The binder covers a surface of a Bacillales group II intron maturase-specific domain-containing protein where a helix rich in aromatic residues and glycines lies beside hydrophobic loops, with basic side chains around the rim. All structures and effects on binding described here are computed, and none has been tested by experiment.

Target sequence: MESITNFIEKKLKLKVNKEKSAIDRPWKRKFLGFSFTSHKENPKIRIAKGSIKRFKQRIRELTSRRKSMNMEDRIRKLNRYLVGWLGYYQLTETPSIFKKLDGWIRRRLRMIRWKEWKKVKTKFKNLVKHGIKKGKAWEWANTRKSYWRTASSPILHRALGDQYWSDQGLKSLANRYQTKRWT

Starting binder, a three-helix minibinder of 92 residues: NYEEVFEKMEDLLKKRARKLLENLPTDIPPYDFDDDDDDDDDDDKFLDYFFKLFEYLSEEEAEKEYKDMVKISKKYRKPLRKFLKELAKLEQ

Each candidate is built from, and compared with, the best design so far, called the template. Mutations are always in the binder, and target residues are identified as such.

## Candidate 1

Y2F and F6Q lie in helix 1, and F50L in helix 2. Only Phe6 has a steady contact, with target Phe31. Predicted affinity is essentially unchanged, and the template stays. In a shifted pose, Phe2 meets target Arg29, Phe31 and Phe36, and Gln6 meets target Phe31 and Leu32, while Leu50 stays off the interface. Contacts lost along helix 3 may offset these gains.

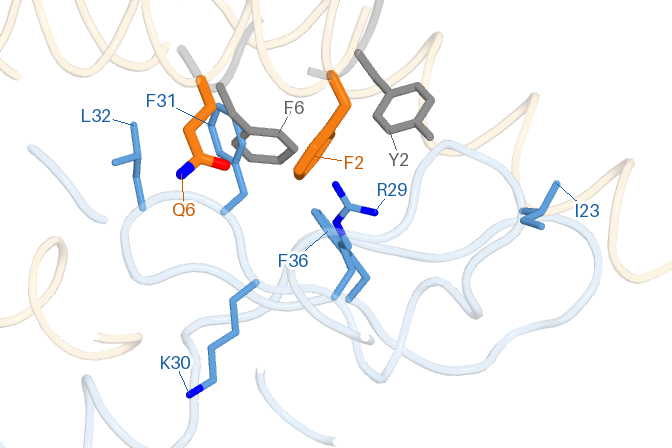
F6Q and Y2F near target Arg29, Phe31, Leu32 and Phe36, with old side chains gray, new ones orange and target residues blue. These views use one predicted model apiece and draw its polar contacts as dashes; a bond that most other predictions lack is treated as absent in the text.

## Candidate 2

V5L and F6Q in helix 1 accompany R77H in helix 3. Val5 has no steady partner, Phe6 touches target Phe31, and Arg77 rests on target Leu91 while pairing with target Glu93. Predicted affinity rises, making this the template. The pose shifts, bringing Leu5 and Gln6 against target Phe31. His77 keeps Leu91, hydrogen-bonds to Glu93 and adds target Trp182. Since F6Q also appeared in the neutral first candidate, the longer leucine or the histidine ring probably contributes.

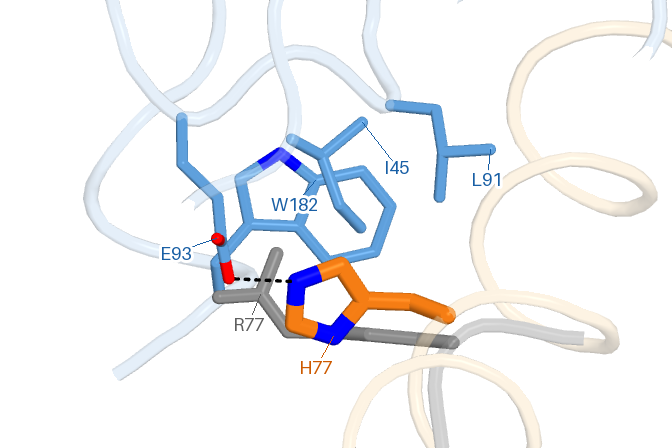
R77H beside target Leu91, Glu93 and Trp182.

## Candidate 3

K15E and L90E alter noncontacting positions in helices 1 and 3, while D44N removes a helix 2 salt bridge to target Arg54. The combination is computed to be favorable and is carried forward. Asn44 only grazes target Leu32 and Arg54, and neither glutamate makes a steady contact. The contacts do not explain the gain, although a more negative binder may suit this basic target.

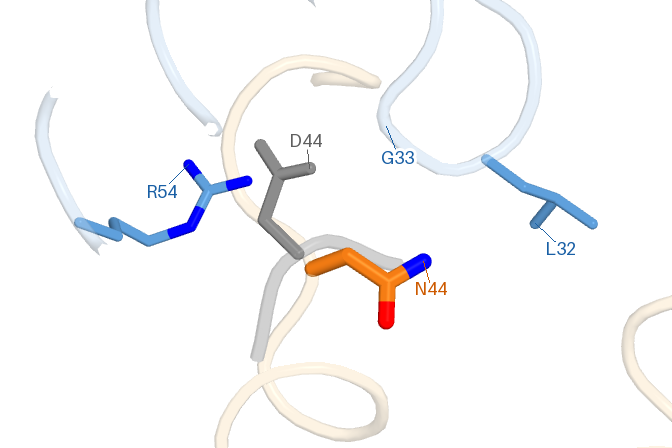
D44N near target Leu32, Gly33 and Arg54.

## Candidate 4

F54T, S73Y and L80Y change three interface residues. Phe54 in helix 2 covers target Gly84. In helix 3, Ser73 hydrogen-bonds to the backbone of target Tyr88, and Leu80 nestles among target Phe31, Phe36 and Ile45. Predicted affinity falls sharply, and the candidate is dropped. No reliable complex emerges, so causes are speculative: threonine may leave the glycine uncovered, or the tyrosines may crowd their sites.

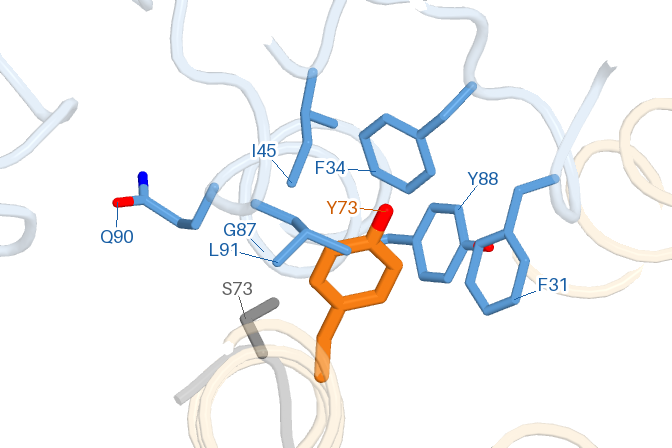
S73Y, overlaid on the template's pose, near target Gly87, Tyr88, Gln90 and Leu91.

## Candidate 5

D42M, D48A and F54M all fall in helix 2. Asp42 contacts target Arg54 through a backbone hydrogen bond, Asp48 forms a salt bridge with that arginine, and Phe54 covers target Gly84. The set is predicted to impair binding and is not kept. The binder shifts, with Met42 reaching target Lys11 and Met54 still over Gly84. Alanine cannot pair with Arg54, which plausibly contributes to the loss.

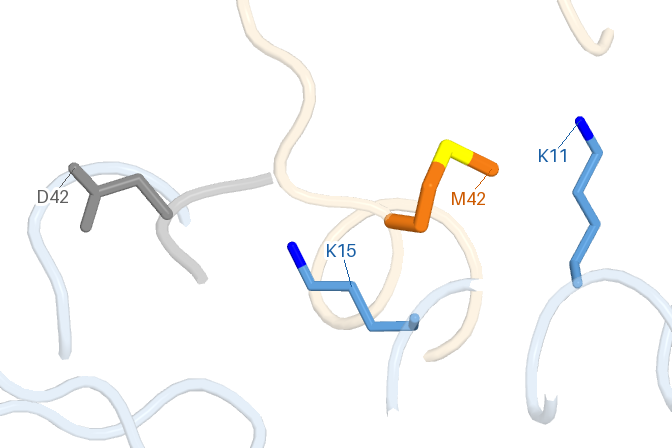
D42M near target Lys11 and Lys15, with the template overlaid on the new pose.

## Candidate 6

D41E, S58M and L84M affect helix 2, the following loop and helix 3. Asp41 touches target Lys30, Ser58 brushes target Arg80, and Leu84 lies against target Phe36. Predicted affinity decreases greatly, so the template stands. The binder's placement becomes too uncertain to assign contacts, leaving the cost of these modest-looking changes unexplained.

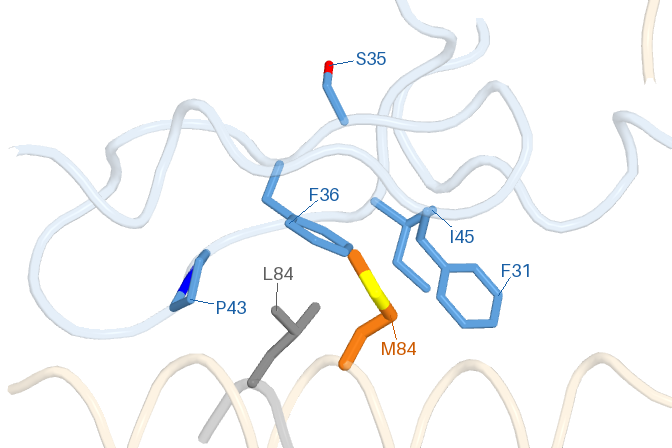
L84M, overlaid on the template's pose, near target Phe31, Phe36, Pro43 and Ile45.

## Candidate 7

Y76K, R81L and L84V cluster in helix 3. Tyr76 skims target Leu91, and Leu84 meets target Phe36. Arg81 bonds to target Asn42, Glu93 and the Pro43 backbone. This combination is computed to be unfavorable and is set aside. Lys76 has no steady partner, while a shifted pose puts Leu81 and Val84 against target Phe31 and neighboring hydrophobic residues. That packing apparently fails to replace the arginine's polar network.

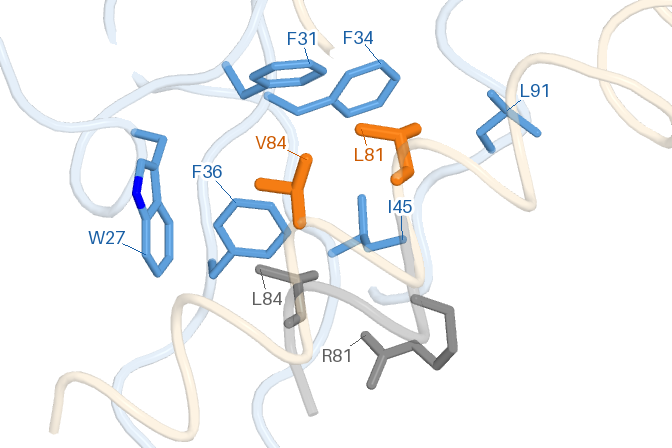
R81L and L84V near target Phe31, Phe34, Phe36 and Leu91, with the template overlaid on the new pose.

## Candidate 8

Q6V, F54E and M69A place one mutation in each helix. Gln6 touches target Phe31 and Leu32, Phe54 covers target Gly84, and Met69 spans target Gly87 and Tyr88. Predicted affinity falls steeply, and the template is retained. No dependable pose is found. Glycines expose a flat stretch of helix that large nonpolar groups can cover, a role for which glutamate and alanine seem poorly suited.

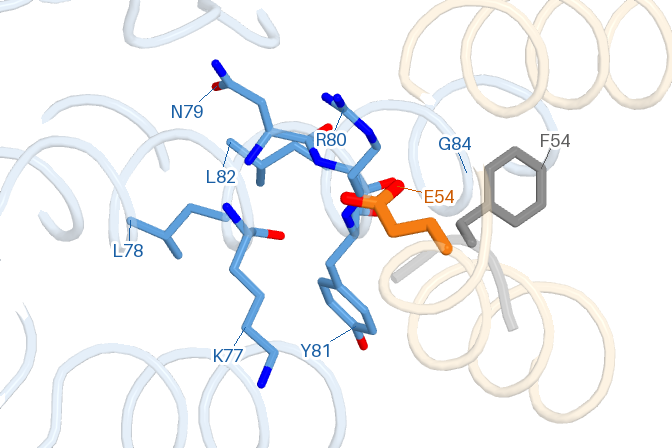
F54E, overlaid on the template's pose, near target Arg80, Tyr81 and Gly84.

## Candidate 9

M9I in helix 1 joins N44Q and L47W in helix 2. Met9 and Leu47 both contact target Leu32 and Tyr88, while Asn44 lightly touches target Leu32 and Arg54. The mutations are predicted to impair binding severely and are discarded. Without a trustworthy pose, one can only infer that a bulky indole or a branched isoleucine disrupts this shared hydrophobic site.

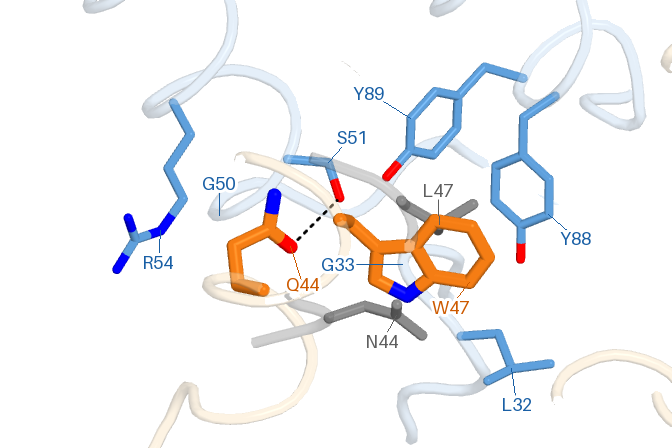
L47W and N44Q near target Leu32, Arg54, Tyr88 and Tyr89.

## Candidate 10

E10M, Y66Q and Q92H span the chain. Glu10 touches target Leu32, and terminal Gln92 grazes target Glu41. Tyr66 in helix 3 lies across target Val83, Leu86 and Gly87, hydrogen-bonding to target Gln90 and the Arg176 backbone. Predicted affinity holds about level, and the template remains. Met10 keeps Leu32, and His92 meets target Lys40. Gln66 hydrogen-bonds to Arg176 and the Val83 backbone, perhaps compensating for the missing ring.

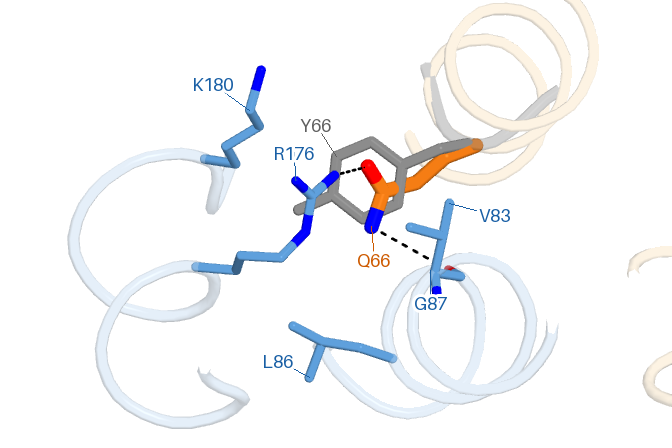
Y66Q near target Val83, Gly87 and Arg176, with the template overlaid on the new pose.

## Candidate 11

Y2F, D43V and S73N each alter a different helix. Tyr2 contacts target Phe31, Phe36 and the Lys30 backbone, and Asp43 scarcely reaches target Arg54. Ser73 touches target Leu91 and Trp182 and hydrogen-bonds to the Tyr88 backbone. Predicted affinity increases, and this becomes the template. Phe2 keeps the aromatic contacts, Val43 packs against target Leu32, and neighboring Asn44 now hydrogen-bonds to Arg54. Asn73 bonds to the backbone of both target Gly87 and Tyr88. The extra packing and hydrogen bonds may all help, but their effects cannot be separated.

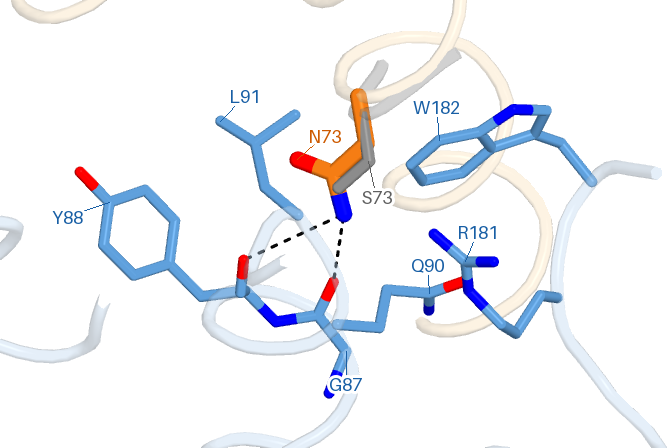
S73N beside target Gly87, Tyr88, Leu91 and Trp182.

## Candidate 12

L13I in helix 1 comes with A62V and A88Y in helix 3. Leu13 touches target Tyr88, Ala62 brushes target Arg80 and Val83, and Ala88 sits against target Pro43. The result is computed to be unfavorable, leaving the template in place. Ile13 and Val62 keep the same partners, and the binder's new Tyr88 reaches target Pro26 and the loop from Thr37 to Pro43. However, Tyr66 loses its hydrogen bonds, suggesting that added bulk disturbs the fit elsewhere.

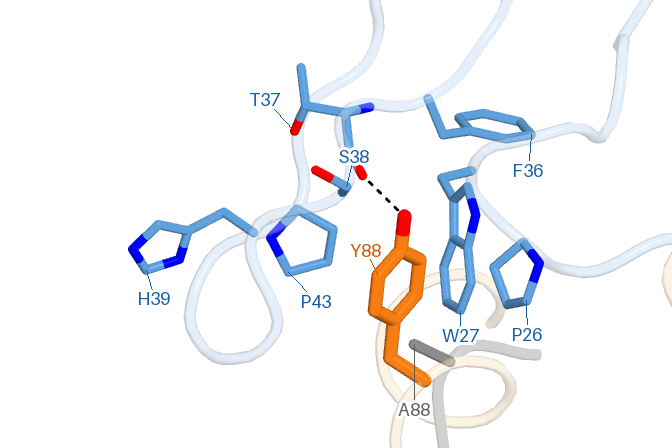
A88Y near target Pro26, Thr37, Ser38, His39 and Pro43.

## Candidate 13

N73D, H77M and A88G lie along helix 3. Asn73 bonds to the backbone of target Gly87 and Tyr88, His77 bonds to target Glu93, and both touch target Leu91 and Trp182. Ala88 meets target Pro43. Predicted affinity drops markedly, and none is kept. Asp73 bonds to target Gln90 instead, both mutated residues near Trp182 lose it, and Gly88 only skims target Lys40. Aspartate's side chain cannot donate hydrogen bonds to backbone carbonyls, a likely handicap, and glycine may weaken the helix.

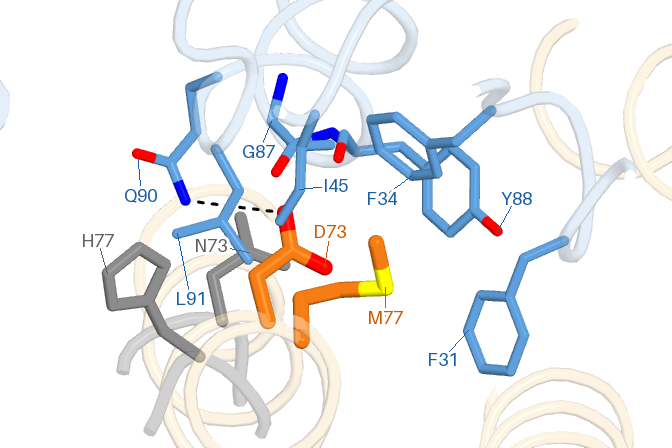
N73D and H77M near target Gly87, Tyr88, Gln90 and Leu91.

## Candidate 14

L57A changes a loop residue whose backbone bonds to target Arg80, while V70T and K74Q change helix 3 residues touching target Trp182. The set is computed to be roughly neutral and is not adopted. Ala57 preserves the bond, which needs no particular side chain. Gln74 stays against Trp182, and Thr70 hydrogen-bonds to target Gln90, apparently an even trade.

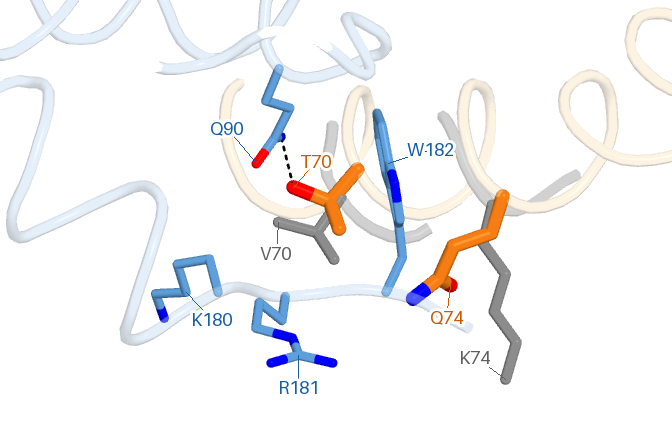
V70T and K74Q near target Gln90 and Trp182.

## Candidate 15

L5V, E59K and Q92R alter residues touching target Phe31, target Arg80 and, faintly, target Lys40 and Glu41, respectively. Predicted affinity decreases, so the template carries on. Val5 still meets Phe31, but Lys59 hardly reaches Arg80, and Arg92 only brushes Glu41. Added positive charge near basic target residues is a plausible cause, as is the shorter side chain at position 5.

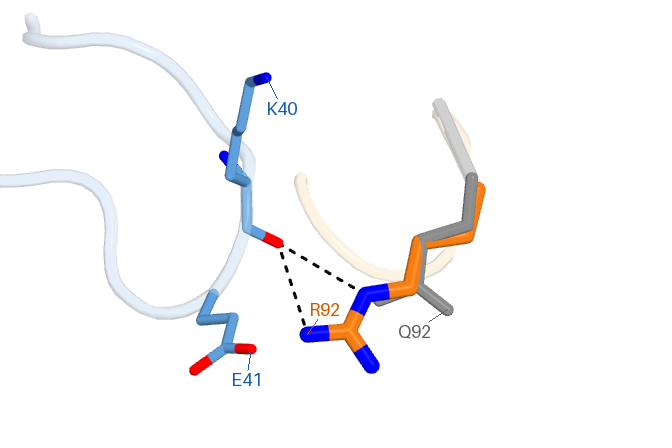
Q92R near target Lys40 and Glu41.

## Candidate 16

F51W and E55D in helix 2 accompany K74Q. Phe51 fits among target Tyr81, Gly84, Trp85, Tyr88 and Tyr89, Glu55 pairs with target Arg58, and Lys74 touches target Trp182. These mutations are predicted to impair binding and are left behind. All three keep their partners, but binder Asn44 and Tyr66 each lose a hydrogen bond. K74Q appeared earlier in a neutral set, so suspicion falls on the larger ring or the shorter acid.

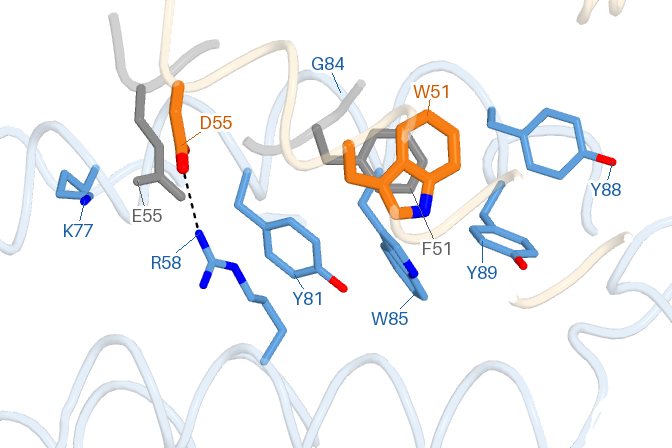
F51W and E55D near target Arg58, Tyr81, Trp85 and Tyr88.

## Candidate 17

L5I, E55V and Y66M again span all three helices. Leu5 touches target Phe31, Glu55 pairs with target Arg58, and Tyr66 packs broadly while bonding to target Gln90 and the Lys180 backbone. Predicted affinity falls, and the template is kept. Ile5 retains Phe31, Val55 exchanges the salt bridge for contacts with target Lys77 and Arg80, and Met66 touches only target Val83. Unlike the earlier glutamine, methionine supplies no replacement hydrogen bonds, which may add to the cost of the lost ion pair.

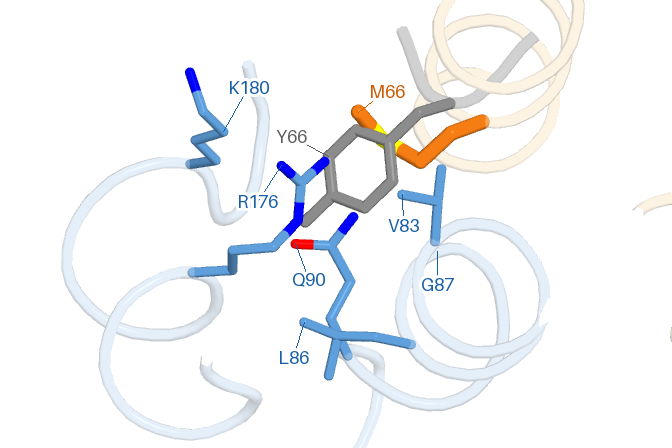
Y66M near target Val83, Gln90, Arg176 and Lys180.

## The resulting design

Candidate 11 is the best overall, with a confidently modelled interface and predicted affinity far above that of the start. It carries Y2F, V5L, F6Q, K15E, D43V, D44N, S73N, H77 from R77H, and L90E.

Final sequence: NFEELQEKMEDLLKERARKLLENLPTDIPPYDFDDDDDDDDDVNKFLDYFFKLFEYLSEEEAEKEYKDMVKINKKYHKPLRKFLKELAKEEQ

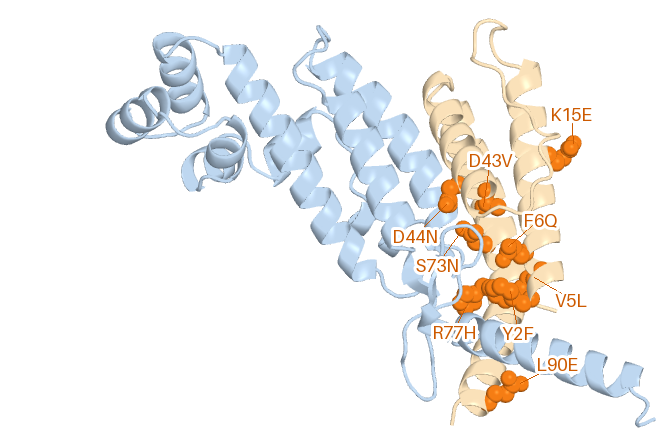
The final complex, with the target pale blue, the binder pale orange and side chains differing from the start as orange spheres.

## What the target wants

Because mutations came in groups, these preferences are inferences. The predictions favor close nonpolar cover of the target's aromatic, glycine-rich helix, supplied by binder Leu47, Phe51, Phe54 and Met69. The target's loop residues Phe31, Leu32 and Phe36 suit a second hydrophobic set: binder Phe2, Leu5, Met9, Val43, Leu80 and Leu84.

Along helix 3, the predictions favor side chains that both pack and hydrogen-bond: tyrosine or perhaps glutamine at 66, asparagine at 73, histidine at 77 and arginine at 81. Binder Asp48, Glu55 and Glu63 complement the target's basic rim, although the acid at 44 is dispensable.

The predictions argue against replacing Phe54, enlarging the snugly packed residues at 47, 51 and 80, putting aspartate or tyrosine at 73, and adding positive charge near the rim. Extra contacts appear to help only when the existing fit survives.